# A helical minibinder against bacteriohemerythrin

A glycine lies exposed on one helix of bacteriohemerythrin, a bacterial oxygen-binding iron protein. Lacking a side chain, it leaves a shallow patch among larger, often charged neighbours, and a 72-residue minibinder was modelled across that surface. Nothing was tested at the bench: all structures and effects on binding come from computation.

Target: MALIAWRKAFEIGIEAVDHEHRELIELINQLHERLGEGATRETVAEFLGEIHAGISAHFALEERVMRELEYDEYADHKEDHETLLDDIRDIMDAFEEGSYADFEADLGAQLETWFSGHFRTKDARLHTFLHDRGM

Starting binder: QESFRERFGSEASIERLAAELRRVRPLFREVLRGGPGSEEAREALAAFAENNDDEDVRDLARFVLRFLERRR

Predicted structure:
């Protein structure tokens, strides 16, 4: 069972953005499965690196859309993006130093909590903004 | 009345950005893995950061390079 199931509410309505969004969710679900299977520290670090890069790319696309549409909550949304990227970096640093090994079972849950919160609040607001303007 | 597509401009612009951003990710992965190709991948990331025509692509490449620097 996937840690994060794709939902229609996650769609922004722009194919390139939604594609990156789906890819990101798949990476998170794959990491969750590998943690349940006892993945090595190196494997987890590689997945986190890919997740970090995928998140960065997805956020760049969303931010381009928000800037082009003059989205009224752009600054707040971007700040949430920057916070997640910083949090992911901190997790990756902890894994490299060996500090996070005690919380491997919780890593997937932490990622799910952040992404579900972001999707349900910030991205849902953006989706509504686009819908109200004919998307 | 204008549609979103008319106001937003061309979706081709977003698609081009997405395609370029997807080129950064394999390079980042190569640097993280280390090994024979990692030096070339880091040089390619630096070229994206310095020379890519799209500011958002340059910003992503700079961001991932900053990330790689902080992993020391």
């Amino acid at each position: 069972m996937a840690l994060i199931a794709w939902r229609k509410a996650f769609e922004i309505g722009i194919e390139a953005v939604d594609h990156e969004h789906r890819e990101l969710i798949e990476l998170i679900n794959q990491l969750h499965e590998r943690l349940g299977e006892g993945a090595t520290r190196e494997t987890v670090a590689e997945f986190l690196g890919e997740i970090h890069a995928g998140i960065s790319a997805h956020f760049a696309l969303e931010e381009r859309v928000m800037r082009e549409l003059e989205y009224d909550e752009y600054a707040d949304h971007k700040e949430d993006h920057e916070t997640l990227l910083d949090d992911i970096r901190d997790i990756m640093d902890a894994f490299e130093e060996g500090s996070y090994a005690d919380f491997e079972a919780d890593l997937g849950a932490q990622l799910e909590t952040w992404f579900s919160g972001h999707f349900r609040t910030k991205d849902a607001r953006l989706h509504t903004f686009l819908h109200d303007r004919g998307m | 009345q204008e549609s979103f597509r008319e106001r937003f401009g061309s979706e081709a612009s977003i698609e081009r950005l997405a395609a370029e951003l997807r080129r950064v990710r394999p390079l980042f992965r190569e640097v993280l893995r280390g090994g024979p190709g990692s030096e070339e991948a880091r040089e390619a990331l630096a070229a994206f950061a310095e020379n890519n025509d799209d500011e958002d692509v340059r910003d992503l490449a700079r961001f991932v390079l900053r990330f790689l620097e902080r992993r020391r």

The binder's first helix ran from the target's Leu69 past Leu61 to that glycine, Gly49. Its third helix lay alongside, reaching from the target's Arg64 to Glu96. Each mutant was built on the running best and compared with it.

## The face around target Gly49

The first mutant combined Arg22 to Met and Arg29 to Phe in helix 1 with Asp56 to Trp and Phe67 to Thr in helix 3, and was predicted to bind far worse. The two arginines had paired with the target's Glu20 and Glu50, Asp56 with its Arg64 and Arg67, and Phe67 had rested on its His52, Arg89 and Met92. No reliable pose emerged, perhaps because so much charge pairing vanished at once.

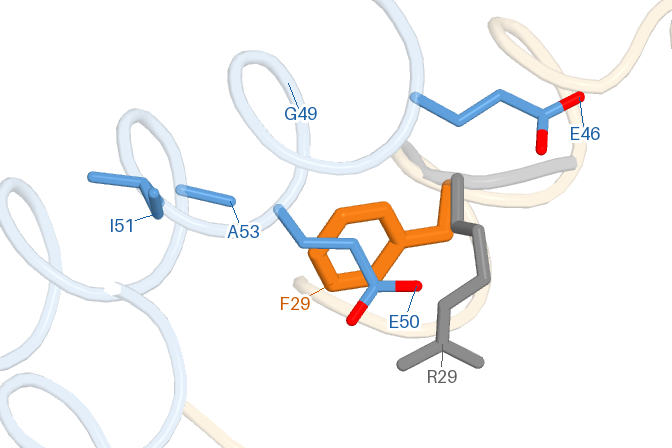
Arg29 to Phe near target Glu50, with the mutant laid onto the earlier pose (old side chain gray, new one orange, target residues blue). Dashes in these pictures mark polar contacts in a single prediction; the text counts only contacts that most of the models share.

Gln1 to His at the N-terminus, with Phe63 to Trp in helix 3, came out far ahead in the prediction and became the running best. Neither residue at position 1 held a steady contact. Phe63 had touched the target's His52 and Leu85, whereas the tryptophan spanned Gly49, His52 and Met92. A broad ring probably suits the room a glycine leaves, though this swap was not tested alone.

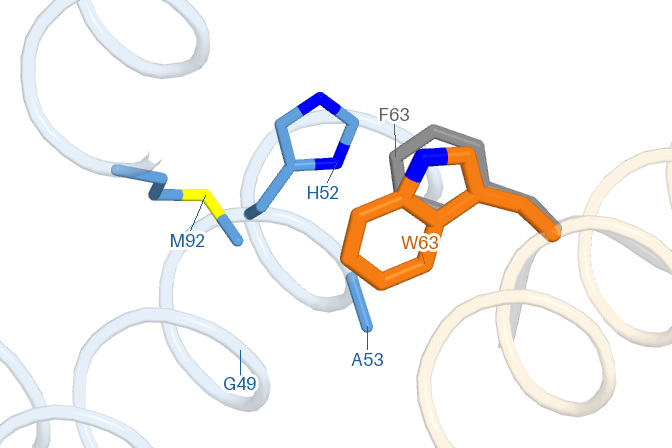
Phe63 to Trp beside target Gly49, His52 and Met92, with the old binder laid onto the new pose.

Leu27 to Asn in helix 1, together with Phe67 to Tyr, was strongly disfavored by the calculation. Phe67 had been covering the target's Gly49 and Met92, and the mutant could not be placed with confidence. Leu27 had no lasting target contact, so any harm from asparagine, a poor helix former, may have come through the binder's own fold.

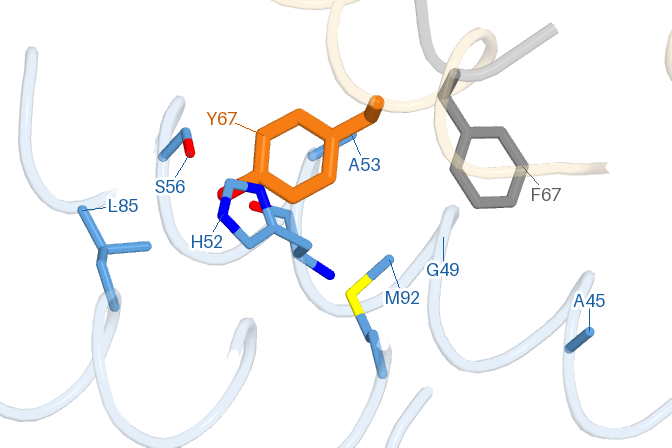
Phe67 to Tyr near target Gly49 and Met92, with the mutant laid onto the earlier pose.

## The target's C-terminus and the acidic rim

Predicted binding improved with Glu2 to Leu in the N-terminal loop, Phe8 to Glu and Ser10 to Val in helix 1, and Ser38 to Ala in helix 2, and all were carried forward. Unlike the glutamate, Leu2 settled against the target's Leu69 and Met135, and its backbone hydrogen-bonded to that of Arg133. Val10 also reached Leu69, where serine had only grazed Glu68. Positions 8 and 38 made no steady contact, so the new nonpolar cover seems the likeliest explanation.

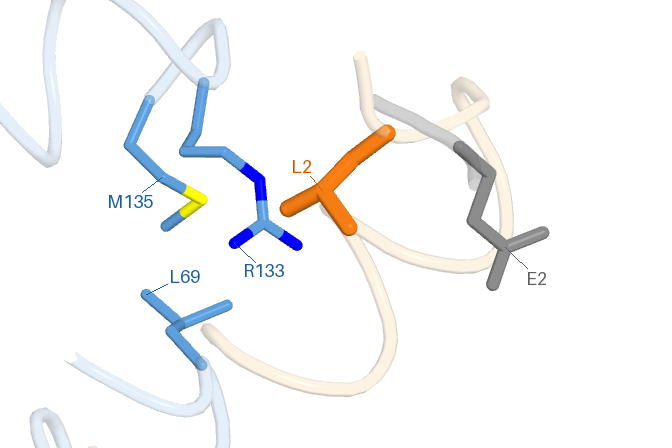
Glu2 to Leu beside target Leu69, Arg133 and Met135.

Arg7 to Leu in helix 1, plus Arg71 to Lys at the end of helix 3, was predicted to diminish binding. Leucine still touched the target's Met135 but could not make arginine's hydrogen bond to the Gly134 backbone, and the binder's Leu2 lost its hold on Arg133 and Met135. Lys71 kept a salt bridge to the target's Glu46 and traded Glu96 for Glu42.

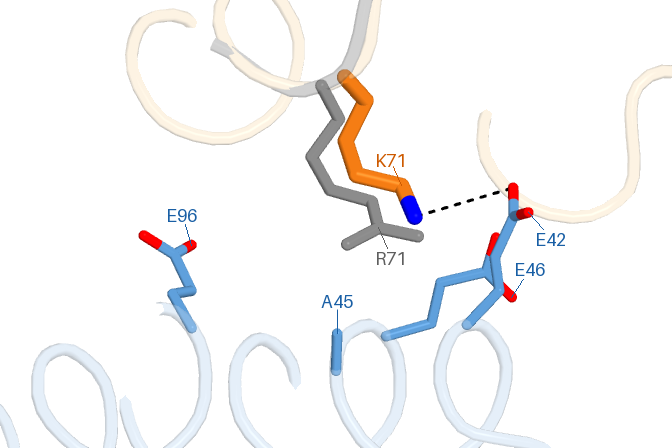
Arg71 to Lys among target Glu42, Glu46 and Glu96.

A mutant carrying Arg7 to Leu, Glu11 to Asp and Arg22 to Asp in helix 1, along with Phe67 to Trp, fell far behind in the prediction. The bond to the target's Gly134 went again, and the shorter Asp11 scarcely reached Met135. Asp22 put a negative charge beside the target's Glu20, a plausible source of repulsion. Trp67 added contact with the target's Ala45, but its own effect could not be separated.

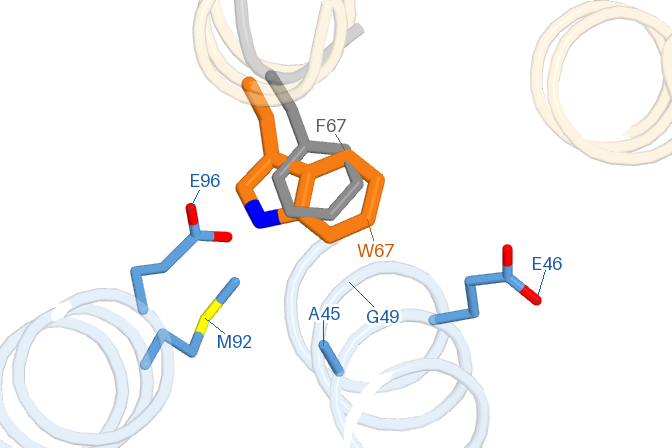
Phe67 to Trp near target Ala45, Gly49 and Met92.

Glu15 to Gly and Arg29 to Asn, both in helix 1, were predicted to bind worse. Position 15 only brushed the target's Ala16 either way. Asn29 reduced the salt bridge with the target's Glu50 to a neutral hydrogen bond, and the binder's Trp63 slipped off Gly49 and Met92. Both new residues may also have loosened the helix.

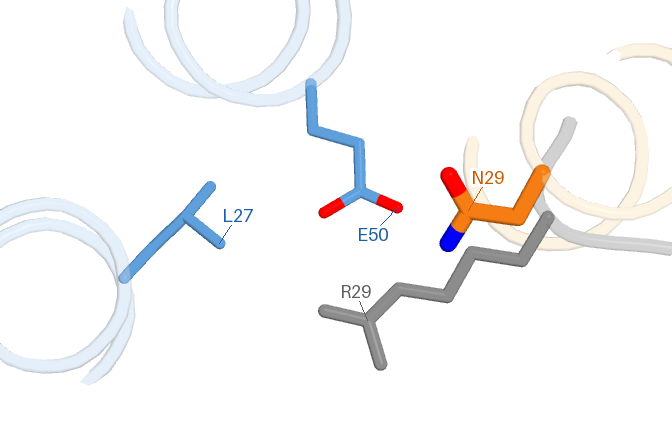
Arg29 to Asn near target Leu27 and Glu50.

The calculation disfavored Leu21 to Ile, midway along helix 1, paired with Arg71 to Leu. Isoleucine kept leucine's contacts with the target's Ala57 and Leu61, but the binder's Ala18 lost touch with Leu61, possibly because the branched side chain sat differently. Leu71 gave up the salt bridges to the target's Glu46 and Glu96.

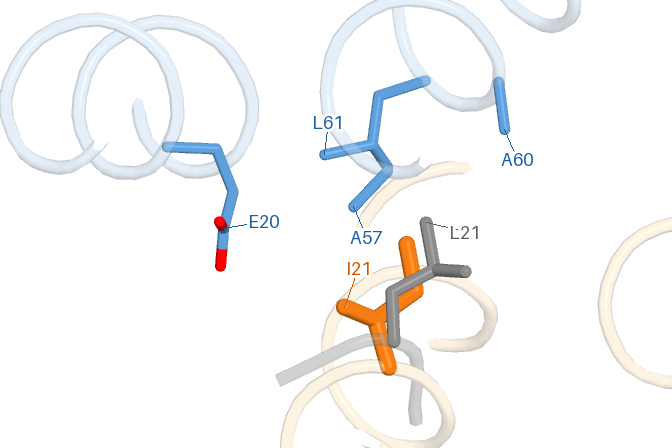
Leu21 to Ile beside target Ala57 and Leu61.

Phe67 to Tyr with Arg71 to Lys reduced predicted binding. Tyrosine preserved the packing on the target's Gly49 and Met92 and added a hydrogen bond to the Ala45 backbone. This time Lys71 formed no salt bridge and merely skimmed Ala45.

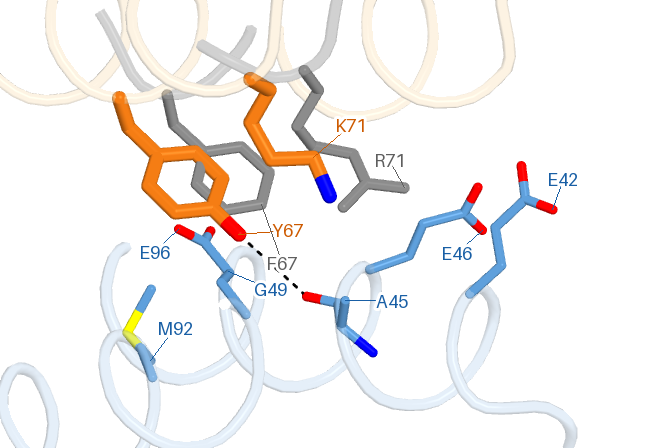
Phe67 to Tyr and Arg71 to Lys near target Ala45, Glu46, Gly49, Met92 and Glu96.

## Around target Leu61 and Arg64

Ile14 to Val and Glu15 to Ala, in the binder's first helix, left predicted binding essentially unchanged, so the running best stayed. Valine held the target's Val65 while letting go of Arg64, and position 15 remained at the fringe of Ala16.

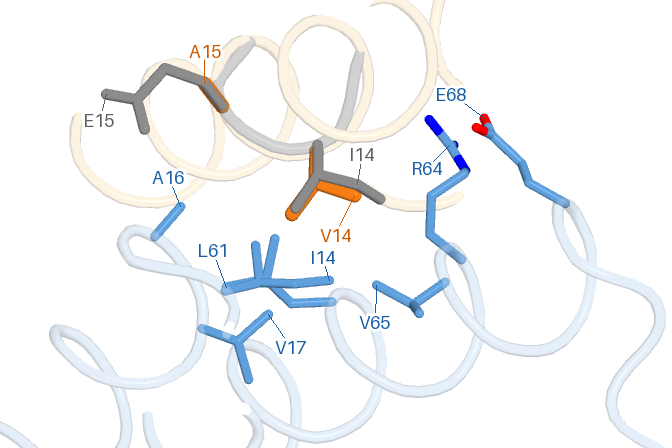
Binder Ile14 to Val and Glu15 to Ala near target Ala16, Arg64 and Val65.

With Leu17 to Gln and Leu21 to Phe, further along that helix, the prediction also came out about level. Glutamine retained the packing on the target's Leu61 and Arg64 and hydrogen-bonded to the latter, while Phe21 added Ala60 to its contacts. The binder's Asp56 lost its salt bridge to Arg64, so gains and losses may have cancelled.

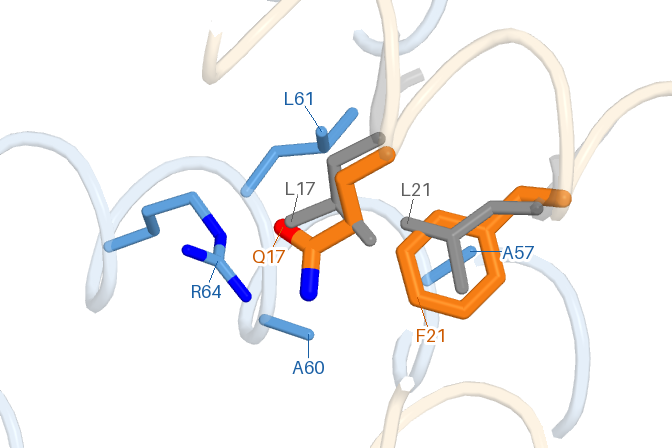
Leu17 to Gln and Leu21 to Phe against target Ala57, Ala60, Leu61 and Arg64.

His1 to Ser with Ile14 to Val made little difference to predicted binding. Serine, like histidine, hovered at the edge of the target's Asp132 and Arg133. Val14 again kept only Val65, suggesting that the contact between position 14 and the target's Arg64 was dispensable.

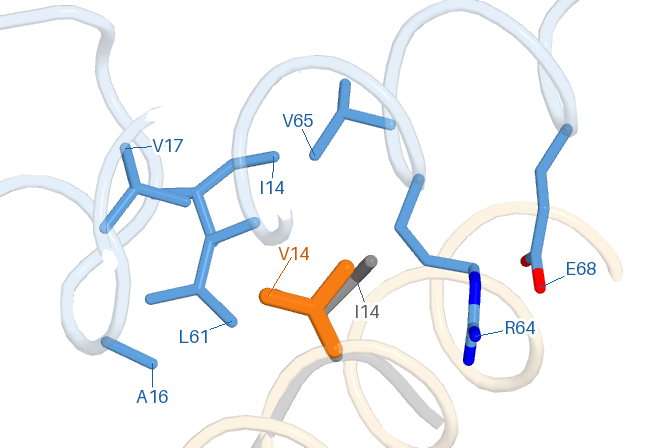
Binder Ile14 to Val near target Leu61, Arg64 and Val65.

## Helix 3 and the opposite stretch of helix 1

His1 to Pro, combined with Trp63 to Phe, came out behind in the prediction. Position 1 stayed peripheral. The smaller ring kept the target's His52 and picked up Ser56 but left Gly49 and Met92, and the binder's Phe28, Asp56 and Leu60 shed contacts too. Tryptophan appeared to seat this version of the binder better.

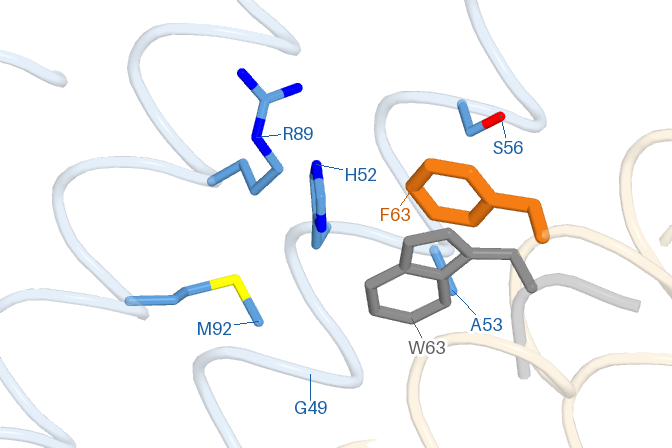
Trp63 to Phe near target Gly49, His52, Ser56 and Met92.

Phe67 to His and Arg71 to Leu were together predicted to diminish binding. Histidine still lay on the target's Gly49 and Met92, but a smaller, more polar ring may cover them less well. Leu71 again lacked arginine's salt bridges.

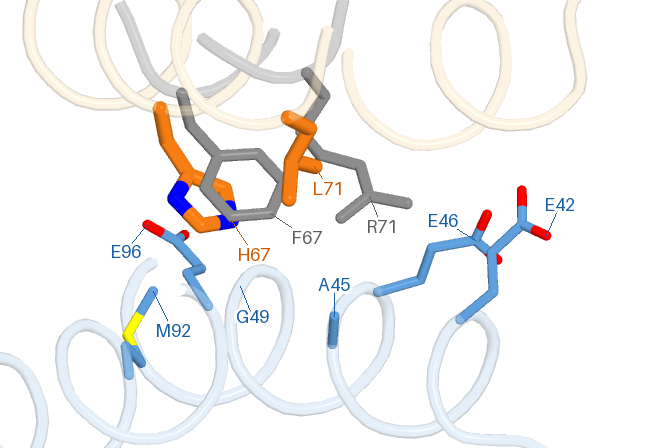
Phe67 to His and Arg71 to Leu near target Glu46, Gly49, Met92 and Glu96.

The calculation scarcely distinguished Arg25 to Met in helix 1, plus Phe67 to Tyr, from the running best. Methionine exchanged a salt bridge with the target's Glu20 for packing on Ala53, and tyrosine again bonded to the Ala45 backbone. Tyrosine could evidently be tolerated, which cast suspicion on Asn27 and Lys71 in the earlier pairings.

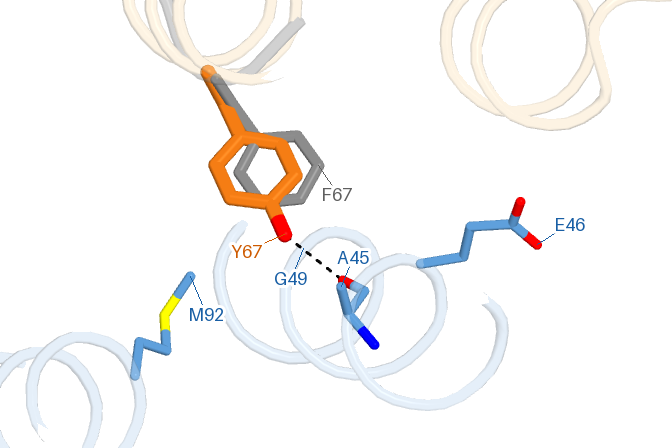
Phe67 to Tyr beside target Ala45, Gly49 and Met92.

Pro26 to Ala in helix 1, with Arg71 to Leu, was predicted to boost binding and became the running best. Position 26 had no steady target contact before or after. Leu71 hardly touched the target, and the binder's Arg29 lost its bridge to Glu50, although Arg25 gained packing on Ala53. These contacts explain little. Since Leu71 had twice appeared in disfavored mutants, relief of a proline's strain on the helix is the more plausible cause.

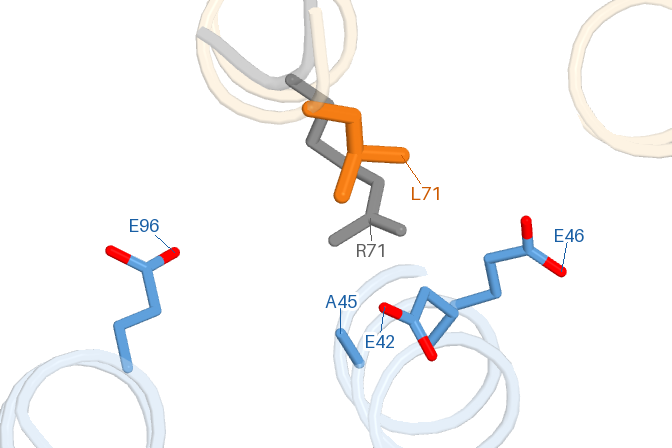
Arg71 to Leu near target Ala45, Glu46 and Glu96.

Ile14 to Val, Glu43 to Ala in helix 2, Trp63 to Phe and Phe67 to Tyr left predicted binding about where it was. Val14 stayed on the target's Val65, and position 43 remained off the interface. Phe63 held only the target's His52, but Tyr67 covered Ala45, Gly49 and Met92 and made its backbone hydrogen bond, perhaps compensating for the smaller neighbour.

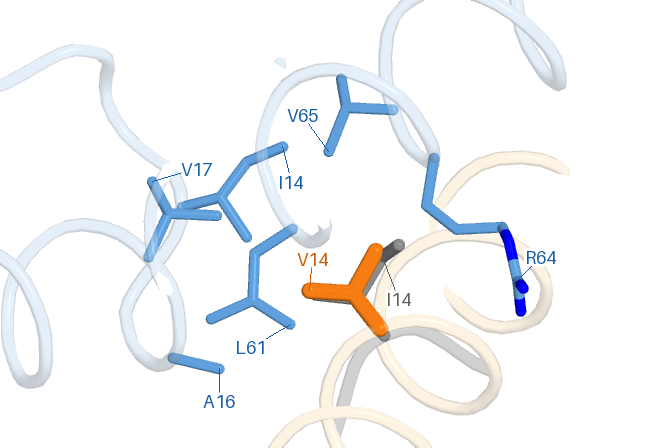
Binder Ile14 to Val beside target Arg64 and Val65.

## The central patch and its charged borders

Glu15 to Val and Leu21 to Val, joined by Leu60 to Tyr and Arg70 to Tyr in helix 3, reduced predicted binding. Val15 remained marginal, and Val21 no longer reached the target's Leu61. Tyr60 moved from packing on the target's Ala53 to bonding with its backbone and touching Ser56 and Ala57. Tyr70 replaced salt bridges to the target's Asp93 and Glu96 with hydrogen bonds to Asp93 and contact with Met92, possibly a poor trade on so acidic a surface.

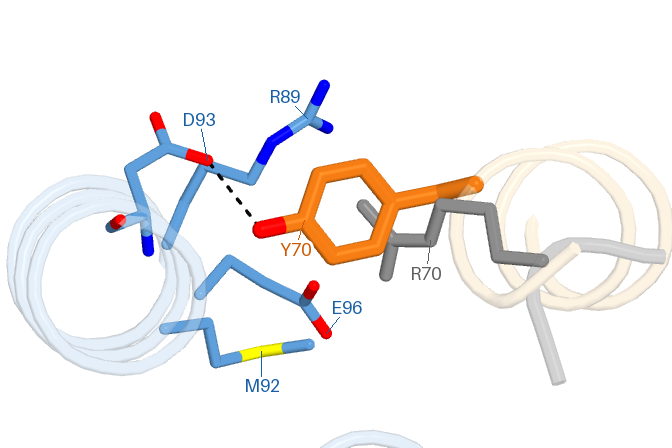
Arg70 to Tyr near target Met92, Asp93 and Glu96.

Arg7 to Lys, Ile14 to Leu, Leu21 to Lys and Phe28 to Arg, all in helix 1, were disfavored by the calculation. Lys7 missed the target's Gly134 backbone and Lys21 lost Leu61, while Leu14 added the target's Ile14 and Leu61. Arg28 paired with the target's Glu50 but left Ala53, and the binder's bridges to Glu20 disappeared. Placing charges on largely nonpolar surface probably cost more than the new contacts returned.

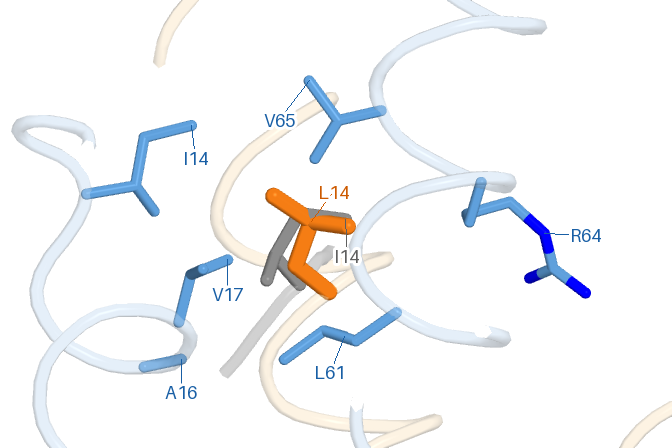
Binder Ile14 to Leu among target Ile14, Leu61, Arg64 and Val65.

## What the target wants

The best design overall carried His1, Leu2, Glu8, Val10, Ala26, Ala38, Trp63 and Leu71. It had a confidently modelled interface and was predicted to bind far better than the start.

Final binder: HLSFREREGVEASIERLAAELRRVRALFREVLRGGPGAEEAREALAAFAENNDDEDVRDLARWVLRFLERLR

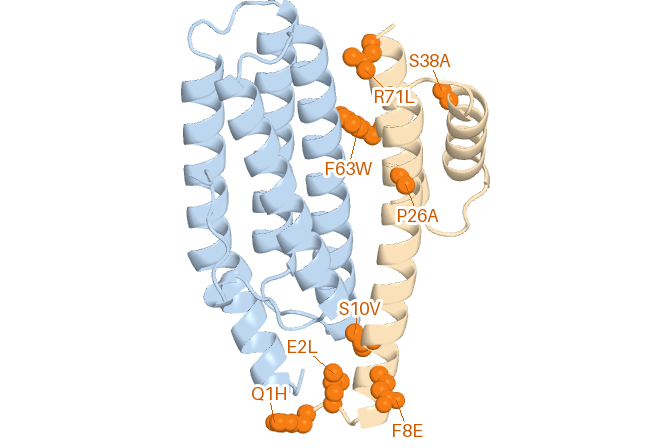
The final complex, with the target pale blue, the binder pale orange and side chains that differ from the start as orange spheres.

The predictions favor aromatic cover over the target's Gly49, His52 and Met92, from Phe28, Trp63 and Phe or Tyr at 67. They favor a nonpolar side chain at 21 that reaches the target's Leu61, leucine or phenylalanine, and Ile or Val at 14 against Val65. At the target's C-terminus, they favor Leu2 on Leu69 and Met135, with Arg7 bonding to the Gly134 backbone.

Around the edges, the favored designs matched charges: Asp54 and Asp56 faced the target's Arg64, Arg22 faced Glu20, and Arg70 faced Asp93 and Glu96. Salt bridges from positions 25, 29 and 71 were not indispensable. Although swaps always came in groups, the predictions suggest avoiding an acid opposite the target's Glu20, charges at binder positions 21 and 28, and proline, glycine or asparagine within the first helix.